Fitting an antibody to a metal-binding protein from Vibrionaceae

A glutamate in a surface loop stands out at this site, offering an antibody both a negative charge and a place to form hydrogen bonds. It belongs to the target, a metal-binding protein from Vibrionaceae, shown here whole or possibly as one domain.

Target sequence: MSASIHVHEILNHLKQQPMSEQALAHWVESQWGTEACFHTCSRQALSFSEVLTFLRRRKKIIEEMGTLSVNEARVCNH

Starting antibody Fv: VH: EVQLVESGGGLVQPGGSLRLSCAASGYTYTNGITHWVRQAPGKGLEWVGYNRAGVGNQNYNEKFKGRFTISSDKSKNTAYLQMNSLRAEDTAVYYCSRPKSILSAYYWGQGTLVTVSS VL: DIQMTQSPSSLSASVGDRVTITCRASQAIDKYLAWYQQKPGKAPKLLIYSASRLDTGVPSRFSGSGSGTDFTLTISSLQPEDFATYYCQEASFSYITFGQGTKVEIK

Backbone model:
Amino acid sequence: MSASIHVHEILNHLKQQPMSEQALAHWVESQWGTEACFHTCSRQALSFSEVLTFLRRRKKIIEEMGTLSVNEARVCNH
Amino acid sequence: EVQLVESGGGLVQPGGSLRLSCAASGYTYTNGITHWVRQAPGKGLEWVGYNRAGVGNQNYNEKFKGRFTISSDKSKNTAYLQMNSLRAEDTAVYYCSRPKSILSAYYWGQGTLVTVSS
Amino acid sequence: DIQMTQSPSSLSASVGDRVTITCRASQAIDKYLAWYQQKPGKAPKLLIYSASRLDTGVPSRFSGSGSGTDFTLTISSLQPEDFATYYCQEASFSYITFGQGTKVEIK
Repeated sequence: MSASIHVHEILNHLKQQPMSEQALAHWVESQWGTEACFHTCSRQALSFSEVLTFLRRRKKIIEEMGTLSVNEARVCNH
Repeated sequence: EVQLVESGGGLVQPGGSLRLSCAASGYTYTNGITHWVRQAPGKGLEWVGYNRAGVGNQNYNEKFKGRFTISSDKSKNTAYLQMNSLRAEDTAVYYCSRPKSILSAYYWGQGTLVTVSS
Repeated sequence: DIQMTQSPSSLSASVGDRVTITCRASQAIDKYLAWYQQKPGKAPKLLIYSASRLDTGVPSRFSGSGSGTDFTLTISSLQPEDFATYYCQEASFSYITFGQGTKVEIK
């Protein structure tokens, strides 16, 4: 069985520790492997790159000087 | 080392069916996404579809919808491409491909040739 | 729905030449584009992913650039082993689209 990871895992980690996309990818791989699959409240079956595209298009993450961080004003509350 | 080995290609008549296999080695678990990509002689690469084993998640190039089905056997670390109602235009080398990195790098097999001819 | 268009379809070049191949996406794809090299009878070999990142073991004469819709693969000084067909690949969605390929031939 492969678990689908809620995108909040990505957001929570970036909230604690802003980091480059490469560092985030390594962290994801260490947690769930190279074939990790993600979901949001409204979407299922996202790859890592699709998650980042989704989060960028929704402006939930921002990138400054190669570092990703959470845009607090646009993140869903629990 | 990770290796992908396709098999099951061969000569088949129009209207026939064929099942290709993609055996992976060097991995110990079978959660994998497997893509199938084909290449007709002298032509470019064409994506067929993917299947993600553990969650029943799949998507196909609409060109092949209904004729081709991707599946997997987790216990054998093997993915399959079932091809039905084959036509001459389906003649191609068929490759399987699996993620090497979450950043969309992929491993590729060496391909297996399918020839659809009378 | 994304279409990938490569330019040119083929080119002739000499060893030592600088070669540039372009790939245009019909919709913005961020930076999630890969480049592959393929020699006759062989599987495609990954060169570059995420538009500009070289895969392990790929010579530094290969470089990639671009984001959004316009992407470029450059070979700074063409070598004999670089005569091959090159494909771009989009991977930002749950399906894969390839460009039609660019054949690089010896002049």

Heavy-chain residues carry H:, light-chain residues L:, and target residues no prefix; numbering is sequential along each chain. All structures and outcomes here are computed, not measured.

At the start, that glutamate, Glu35, pairs with H:Arg98 and hydrogen-bonds to the CDR-H1 backbone. CDR-H3 lies against Ala25 and Phe48, while the light chain meets polar residues on the target's helices. Each design is made from the parent, the best design so far.

Problem. What does L:p.Lys31Gly do in CDR-L1?

Solution. It is predicted to weaken binding. The lysine forms a salt bridge with Glu21, though close to the like-charged Arg56. The mutant cannot be placed reliably, so the cause is uncertain; glycine may loosen the loop.

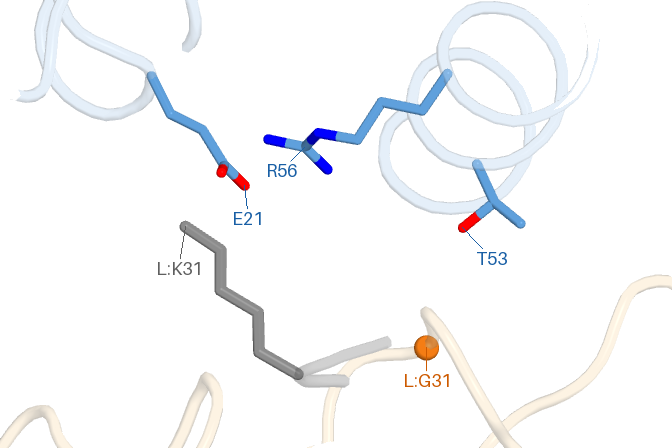
L:p.Lys31Gly overlaid on the parent's pose near Glu21, Thr53 and Arg56, with the old side chain gray, the new residue orange and target residues blue. Throughout, dashed lines are the polar contacts of just the one model drawn; the discussion ignores those that don't recur across predictions.

Problem. How does L:p.Tyr32Ala in CDR-L1 fare with L:p.Phe93Gly in CDR-L3?

Solution. The pair is expected to hurt. L:Tyr32 hydrogen-bonds to Glu21 and Arg56 and rests on Ser49, whereas L:Phe93 only grazes Glu50. No dependable complex emerges, and the loss of either ring could be responsible.

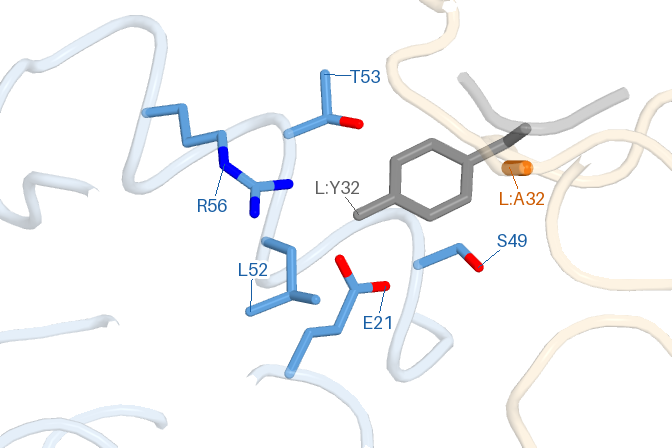
L:p.Tyr32Ala beside Glu21, Ser49 and Arg56.

Problem. What about L:p.Tyr32Phe with H:p.Arg52His in CDR-H2?

Solution. This is computed to be unfavorable, leaving the binding geometry uncertain. Phenylalanine lacks the hydroxyl that can link Glu21 and Arg56. Histidine may fall short where H:Arg52 bonds to the Glu35 backbone and leans on Cys37.

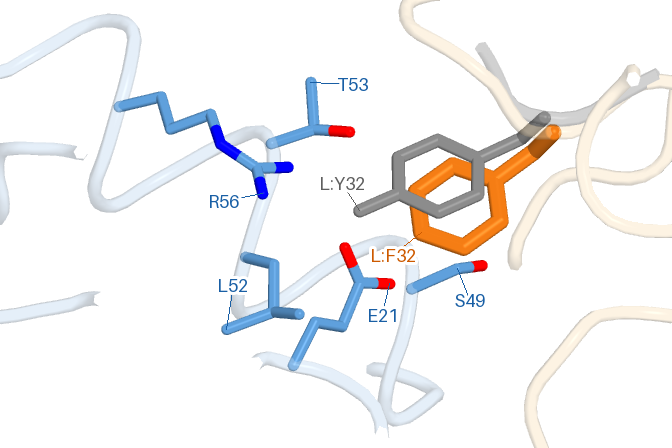
L:p.Tyr32Phe overlaid on the parent's pose near Glu21, Ser49 and Arg56.

Problem. What follows from L:p.Ser92Leu in CDR-L3?

Solution. The modelled interaction gets stronger, and this design becomes the parent. Serine hardly reaches Ser49, Glu50 and Thr53, but leucine settles against them, probably burying more of the helix surface. Its backbone also bonds to Ser47, and L:Phe93 now presses on Glu50.

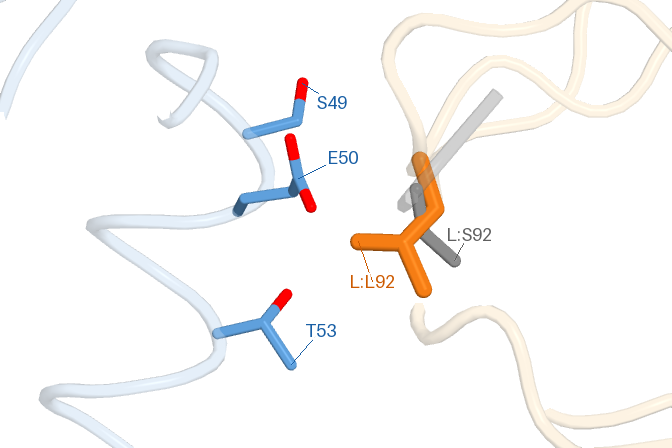
L:p.Ser92Leu with Ser49, Glu50 and Thr53.

Problem. Does H:p.Ile102Val in CDR-H3 matter?

Solution. It is predicted to weaken binding greatly. Isoleucine nestles among Ala25, Val28, Glu29, Phe38 and Phe48, with a backbone bond to Glu29. Valine, one carbon smaller, may fit poorly with the loop as it stands, but there is no trustworthy model to confirm this.

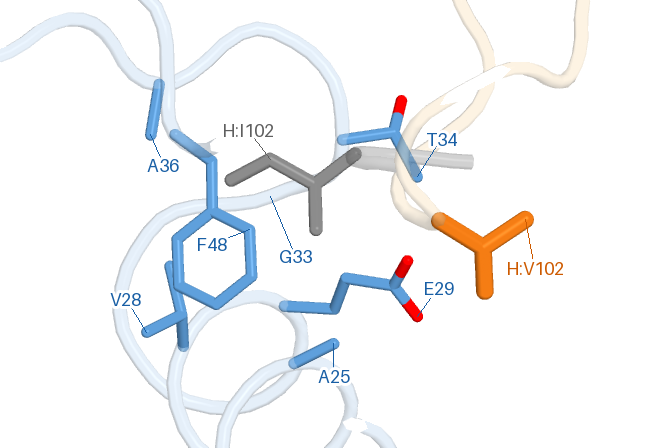
H:p.Ile102Val overlaid on the parent's pose among Ala25, Val28, Glu29 and Phe48.

Problem. What happens when H:p.Asn57Asp in CDR-H2 accompanies L:p.Asp30Asn in CDR-L1?

Solution. The combination is computed to be strongly unfavorable. It adds negative charge where H:Asn57 skims Ala45 and removes the charge that pairs L:Asp30 with Arg56. The mutant's placement is unresolved, and this design cannot separate the two effects.

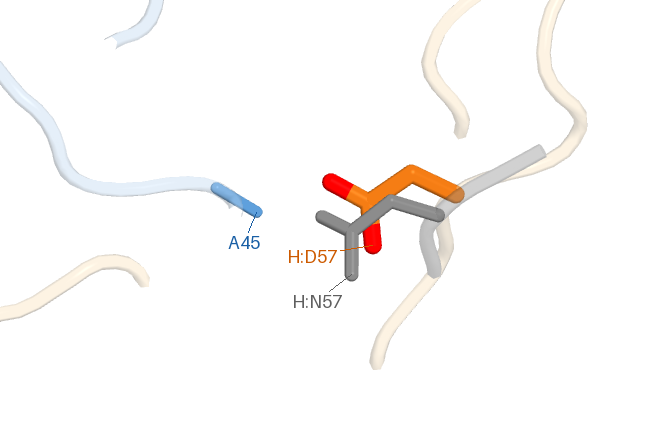
H:p.Asn57Asp overlaid on the parent's pose beside Ala45.

Problem. How does CDR-H3 take H:p.Ile102Val together with H:p.Ser104Gly?

Solution. The pair is expected to help, and both are carried forward. Valine keeps Ala25, Glu29 and Phe48, trading Val28 and Phe38 for Thr34. Glycine gives up a faint touch on Ser49, while H:Tyr27 gains a hydrogen bond to Thr34. Since valine alone fares badly, glycine plausibly lets the loop resettle around it.

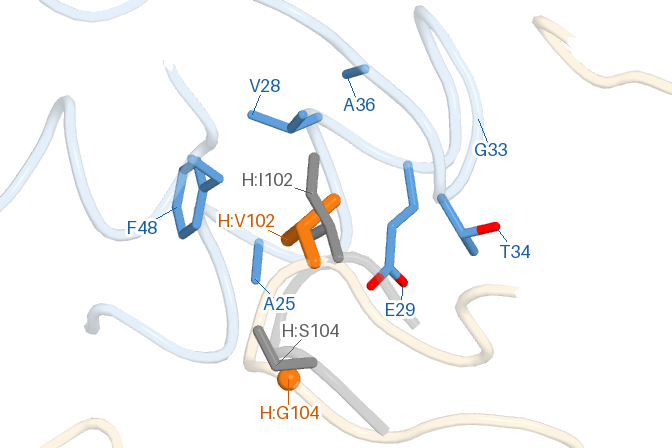
H:p.Ile102Val and H:p.Ser104Gly with Ala25, Glu29, Thr34 and Phe48.

Problem. What comes of H:p.Val55Leu in CDR-H2 plus L:p.Tyr32Leu?

Solution. The modelled interaction gets much weaker. L:Leu32 still meets Ser49 but cannot hydrogen-bond to Glu21 or Arg56, and H:Leu55 contacts Cys37 instead of Ala3. Although H:Val102 gains a backbone bond to Ser49, H:Arg52, L:Ala91 and L:Leu92 lose hydrogen bonds, suggesting a wider disturbance.

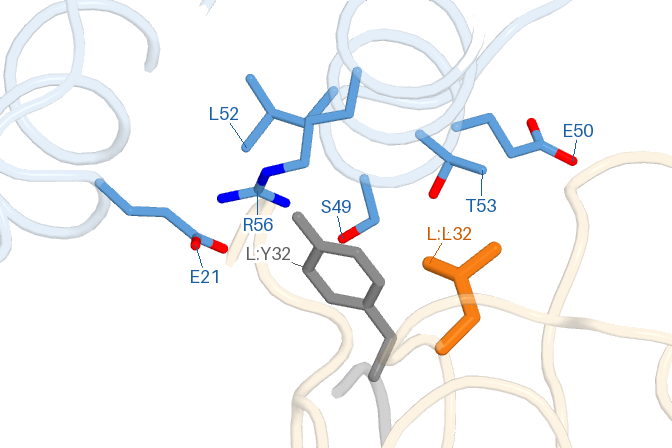
L:p.Tyr32Leu near Glu21, Ser49 and Arg56.

Problem. What does H:p.Ile33Thr change in CDR-H1?

Solution. Predicted binding stays about the same, and the parent is kept. Either residue touches Glu35 and bonds to it through the backbone, which may explain the tolerance. Elsewhere, H:Arg52 switches from the Glu35 backbone to that of Ala45.

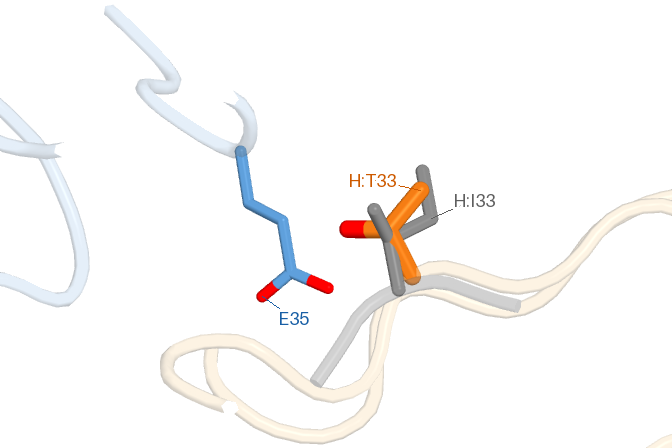
H:p.Ile33Thr beside Glu35.

Problem. How do H:p.Arg52Leu and L:p.Tyr32Val fare together?

Solution. They are expected to hurt badly, and yield no credible docked structure. Neither aliphatic side chain can replace the arginine's hydrogen bond to the Glu35 backbone or the tyrosine's to Glu21 and Arg56, a likely cost.

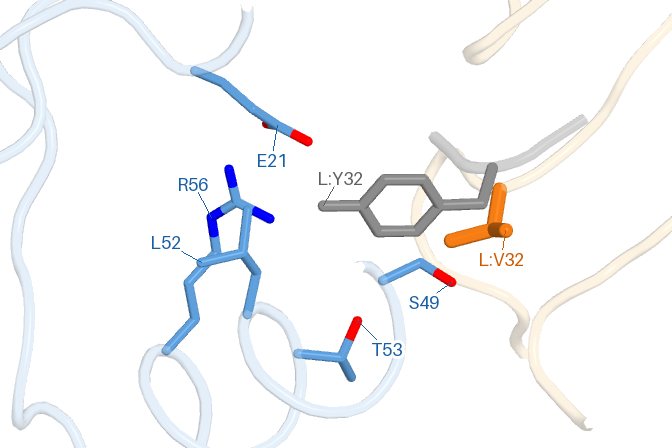
L:p.Tyr32Val overlaid on the parent's pose near Glu21, Ser49 and Arg56.

Problem. What does L:p.Asp30Asn do alone?

Solution. It is predicted to strengthen binding and joins the parent. The contacts do not explain why: a salt bridge to Arg56 and a hydrogen bond to Thr53 give way to a glancing touch on Arg56. Suspicion for the earlier pair shifts toward H:p.Asn57Asp, though the parent has changed since.

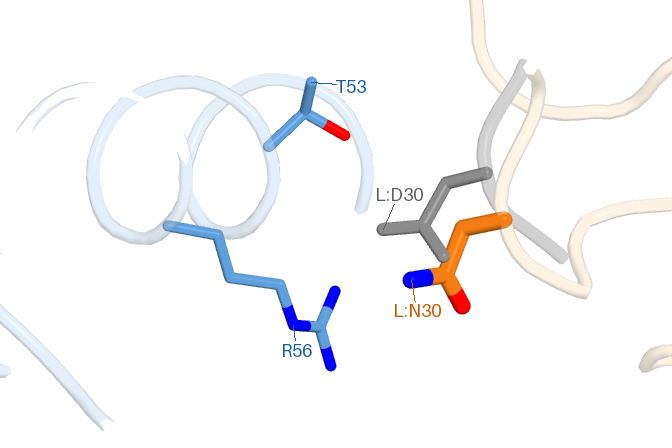
L:p.Asp30Asn with Thr53 and Arg56.

Problem. What results from H:p.Tyr29Phe in CDR-H1 with L:p.Ala91Val in CDR-L3?

Solution. This is computed to be highly unfavorable, with no clear binding arrangement. H:Tyr29 only brushes Glu35, while the L:Ala91 backbone bonds to Ser49. A branched valine might distort that backbone, but neither mutation is tested alone.

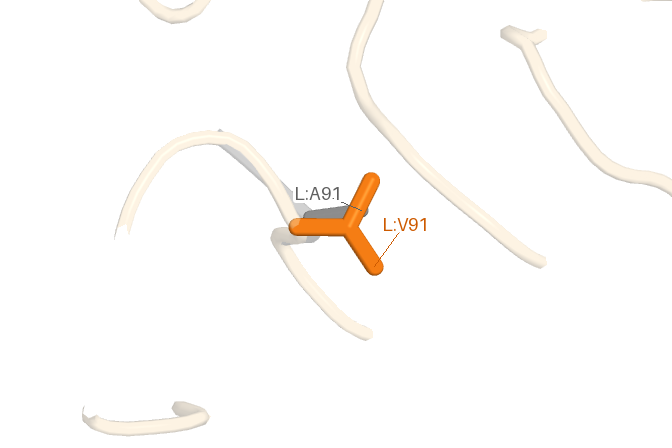
L:p.Ala91Val overlaid on the parent's pose, with no target residue close enough to draw.

Problem. How about L:p.Arg53Ser in CDR-L2 with L:p.Ser94His in CDR-L3?

Solution. The modelled interaction gets far weaker. L:Ser53 loses the arginine's hydrogen bond to Gln22, and L:His94 leaves Glu50 for the backbones of Ala45 and Ser47. The new bonds, including one from L:Tyr49 to Gln22, apparently do not compensate.

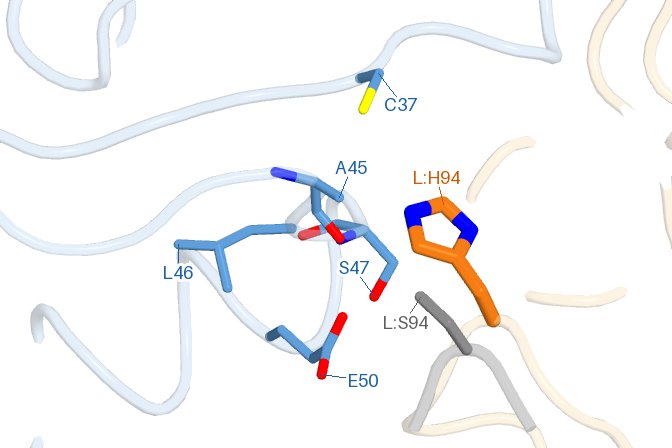
L:p.Ser94His among Ala45, Leu46, Ser47 and Glu50.

Problem. What is the effect of L:p.Lys31Ser?

Solution. It is computed to be roughly neutral, so the parent stays. The Glu21 salt bridge disappears, along with some H:Leu103 packing and the L:Tyr32 bond to Arg56. The charge thus seems dispensable, and glycine's earlier penalty may reflect flexibility.

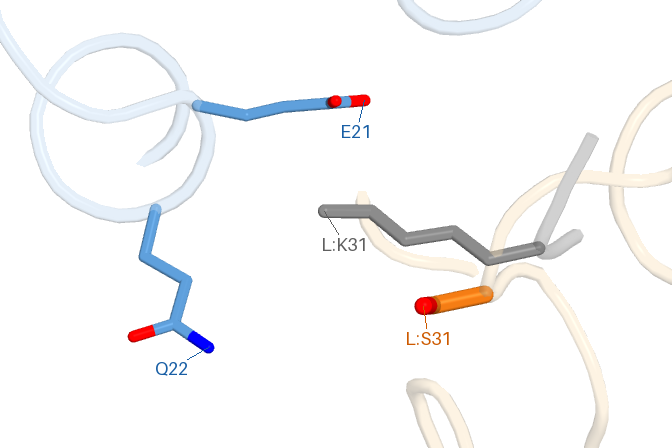
L:p.Lys31Ser near Glu21 and Gln22.

Problem. What do L:p.Asp55Glu in CDR-L2 and L:p.Tyr95Asp in CDR-L3 do together?

Solution. They are expected to help, and both are kept. Neither position has a lasting contact with the target before or after, so contacts offer no explanation, and neither mutation can be credited alone.

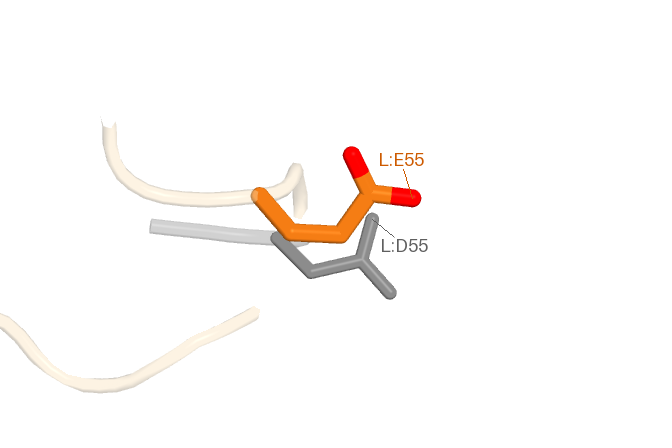
L:p.Asp55Glu, with no target residue close enough to draw.

This design is the best overall and is predicted to bind far better than the start. It carries H:p.Ile102Val, H:p.Ser104Gly, L:p.Asp30Asn, L:p.Asp55Glu, L:p.Ser92Leu and L:p.Tyr95Asp.

Final sequence: VH: EVQLVESGGGLVQPGGSLRLSCAASGYTYTNGITHWVRQAPGKGLEWVGYNRAGVGNQNYNEKFKGRFTISSDKSKNTAYLQMNSLRAEDTAVYYCSRPKSVLGAYYWGQGTLVTVSS VL: DIQMTQSPSSLSASVGDRVTITCRASQAINKYLAWYQQKPGKAPKLLIYSASRLETGVPSRFSGSGSGTDFTLTISSLQPEDFATYYCQEALFSDITFGQGTKVEIK

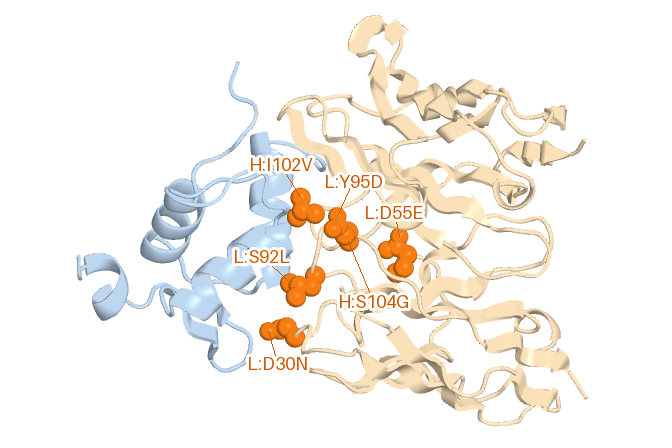
The whole final complex, with the target pale blue, the antibody pale orange and side chains that differ from the start as orange spheres.

The predictions favor a binder that surrounds Glu35 with CDR-H1 hydrogen bonds and the charge of H:Arg98, and covers Ala25 and Phe48 with the aliphatic H:Val102 and H:Leu103. On the light chain they favor hydrophobic L:Leu92 against Ser49 and Thr53, neutral L:Asn30 near Arg56, and L:Glu55 with L:Asp95 as a pair. H:Ile33 tolerates threonine, and L:Lys31 tolerates serine.

On the evidence of paired mutations only, they also favor keeping L:Ala91 small, H:Asn57 uncharged, and the hydrogen-bonding side chains of L:Tyr32, H:Arg52, L:Arg53 and L:Ser94 intact. They disfavor glycine in place of L:Lys31, and H:Val102 without H:Gly104 nearby.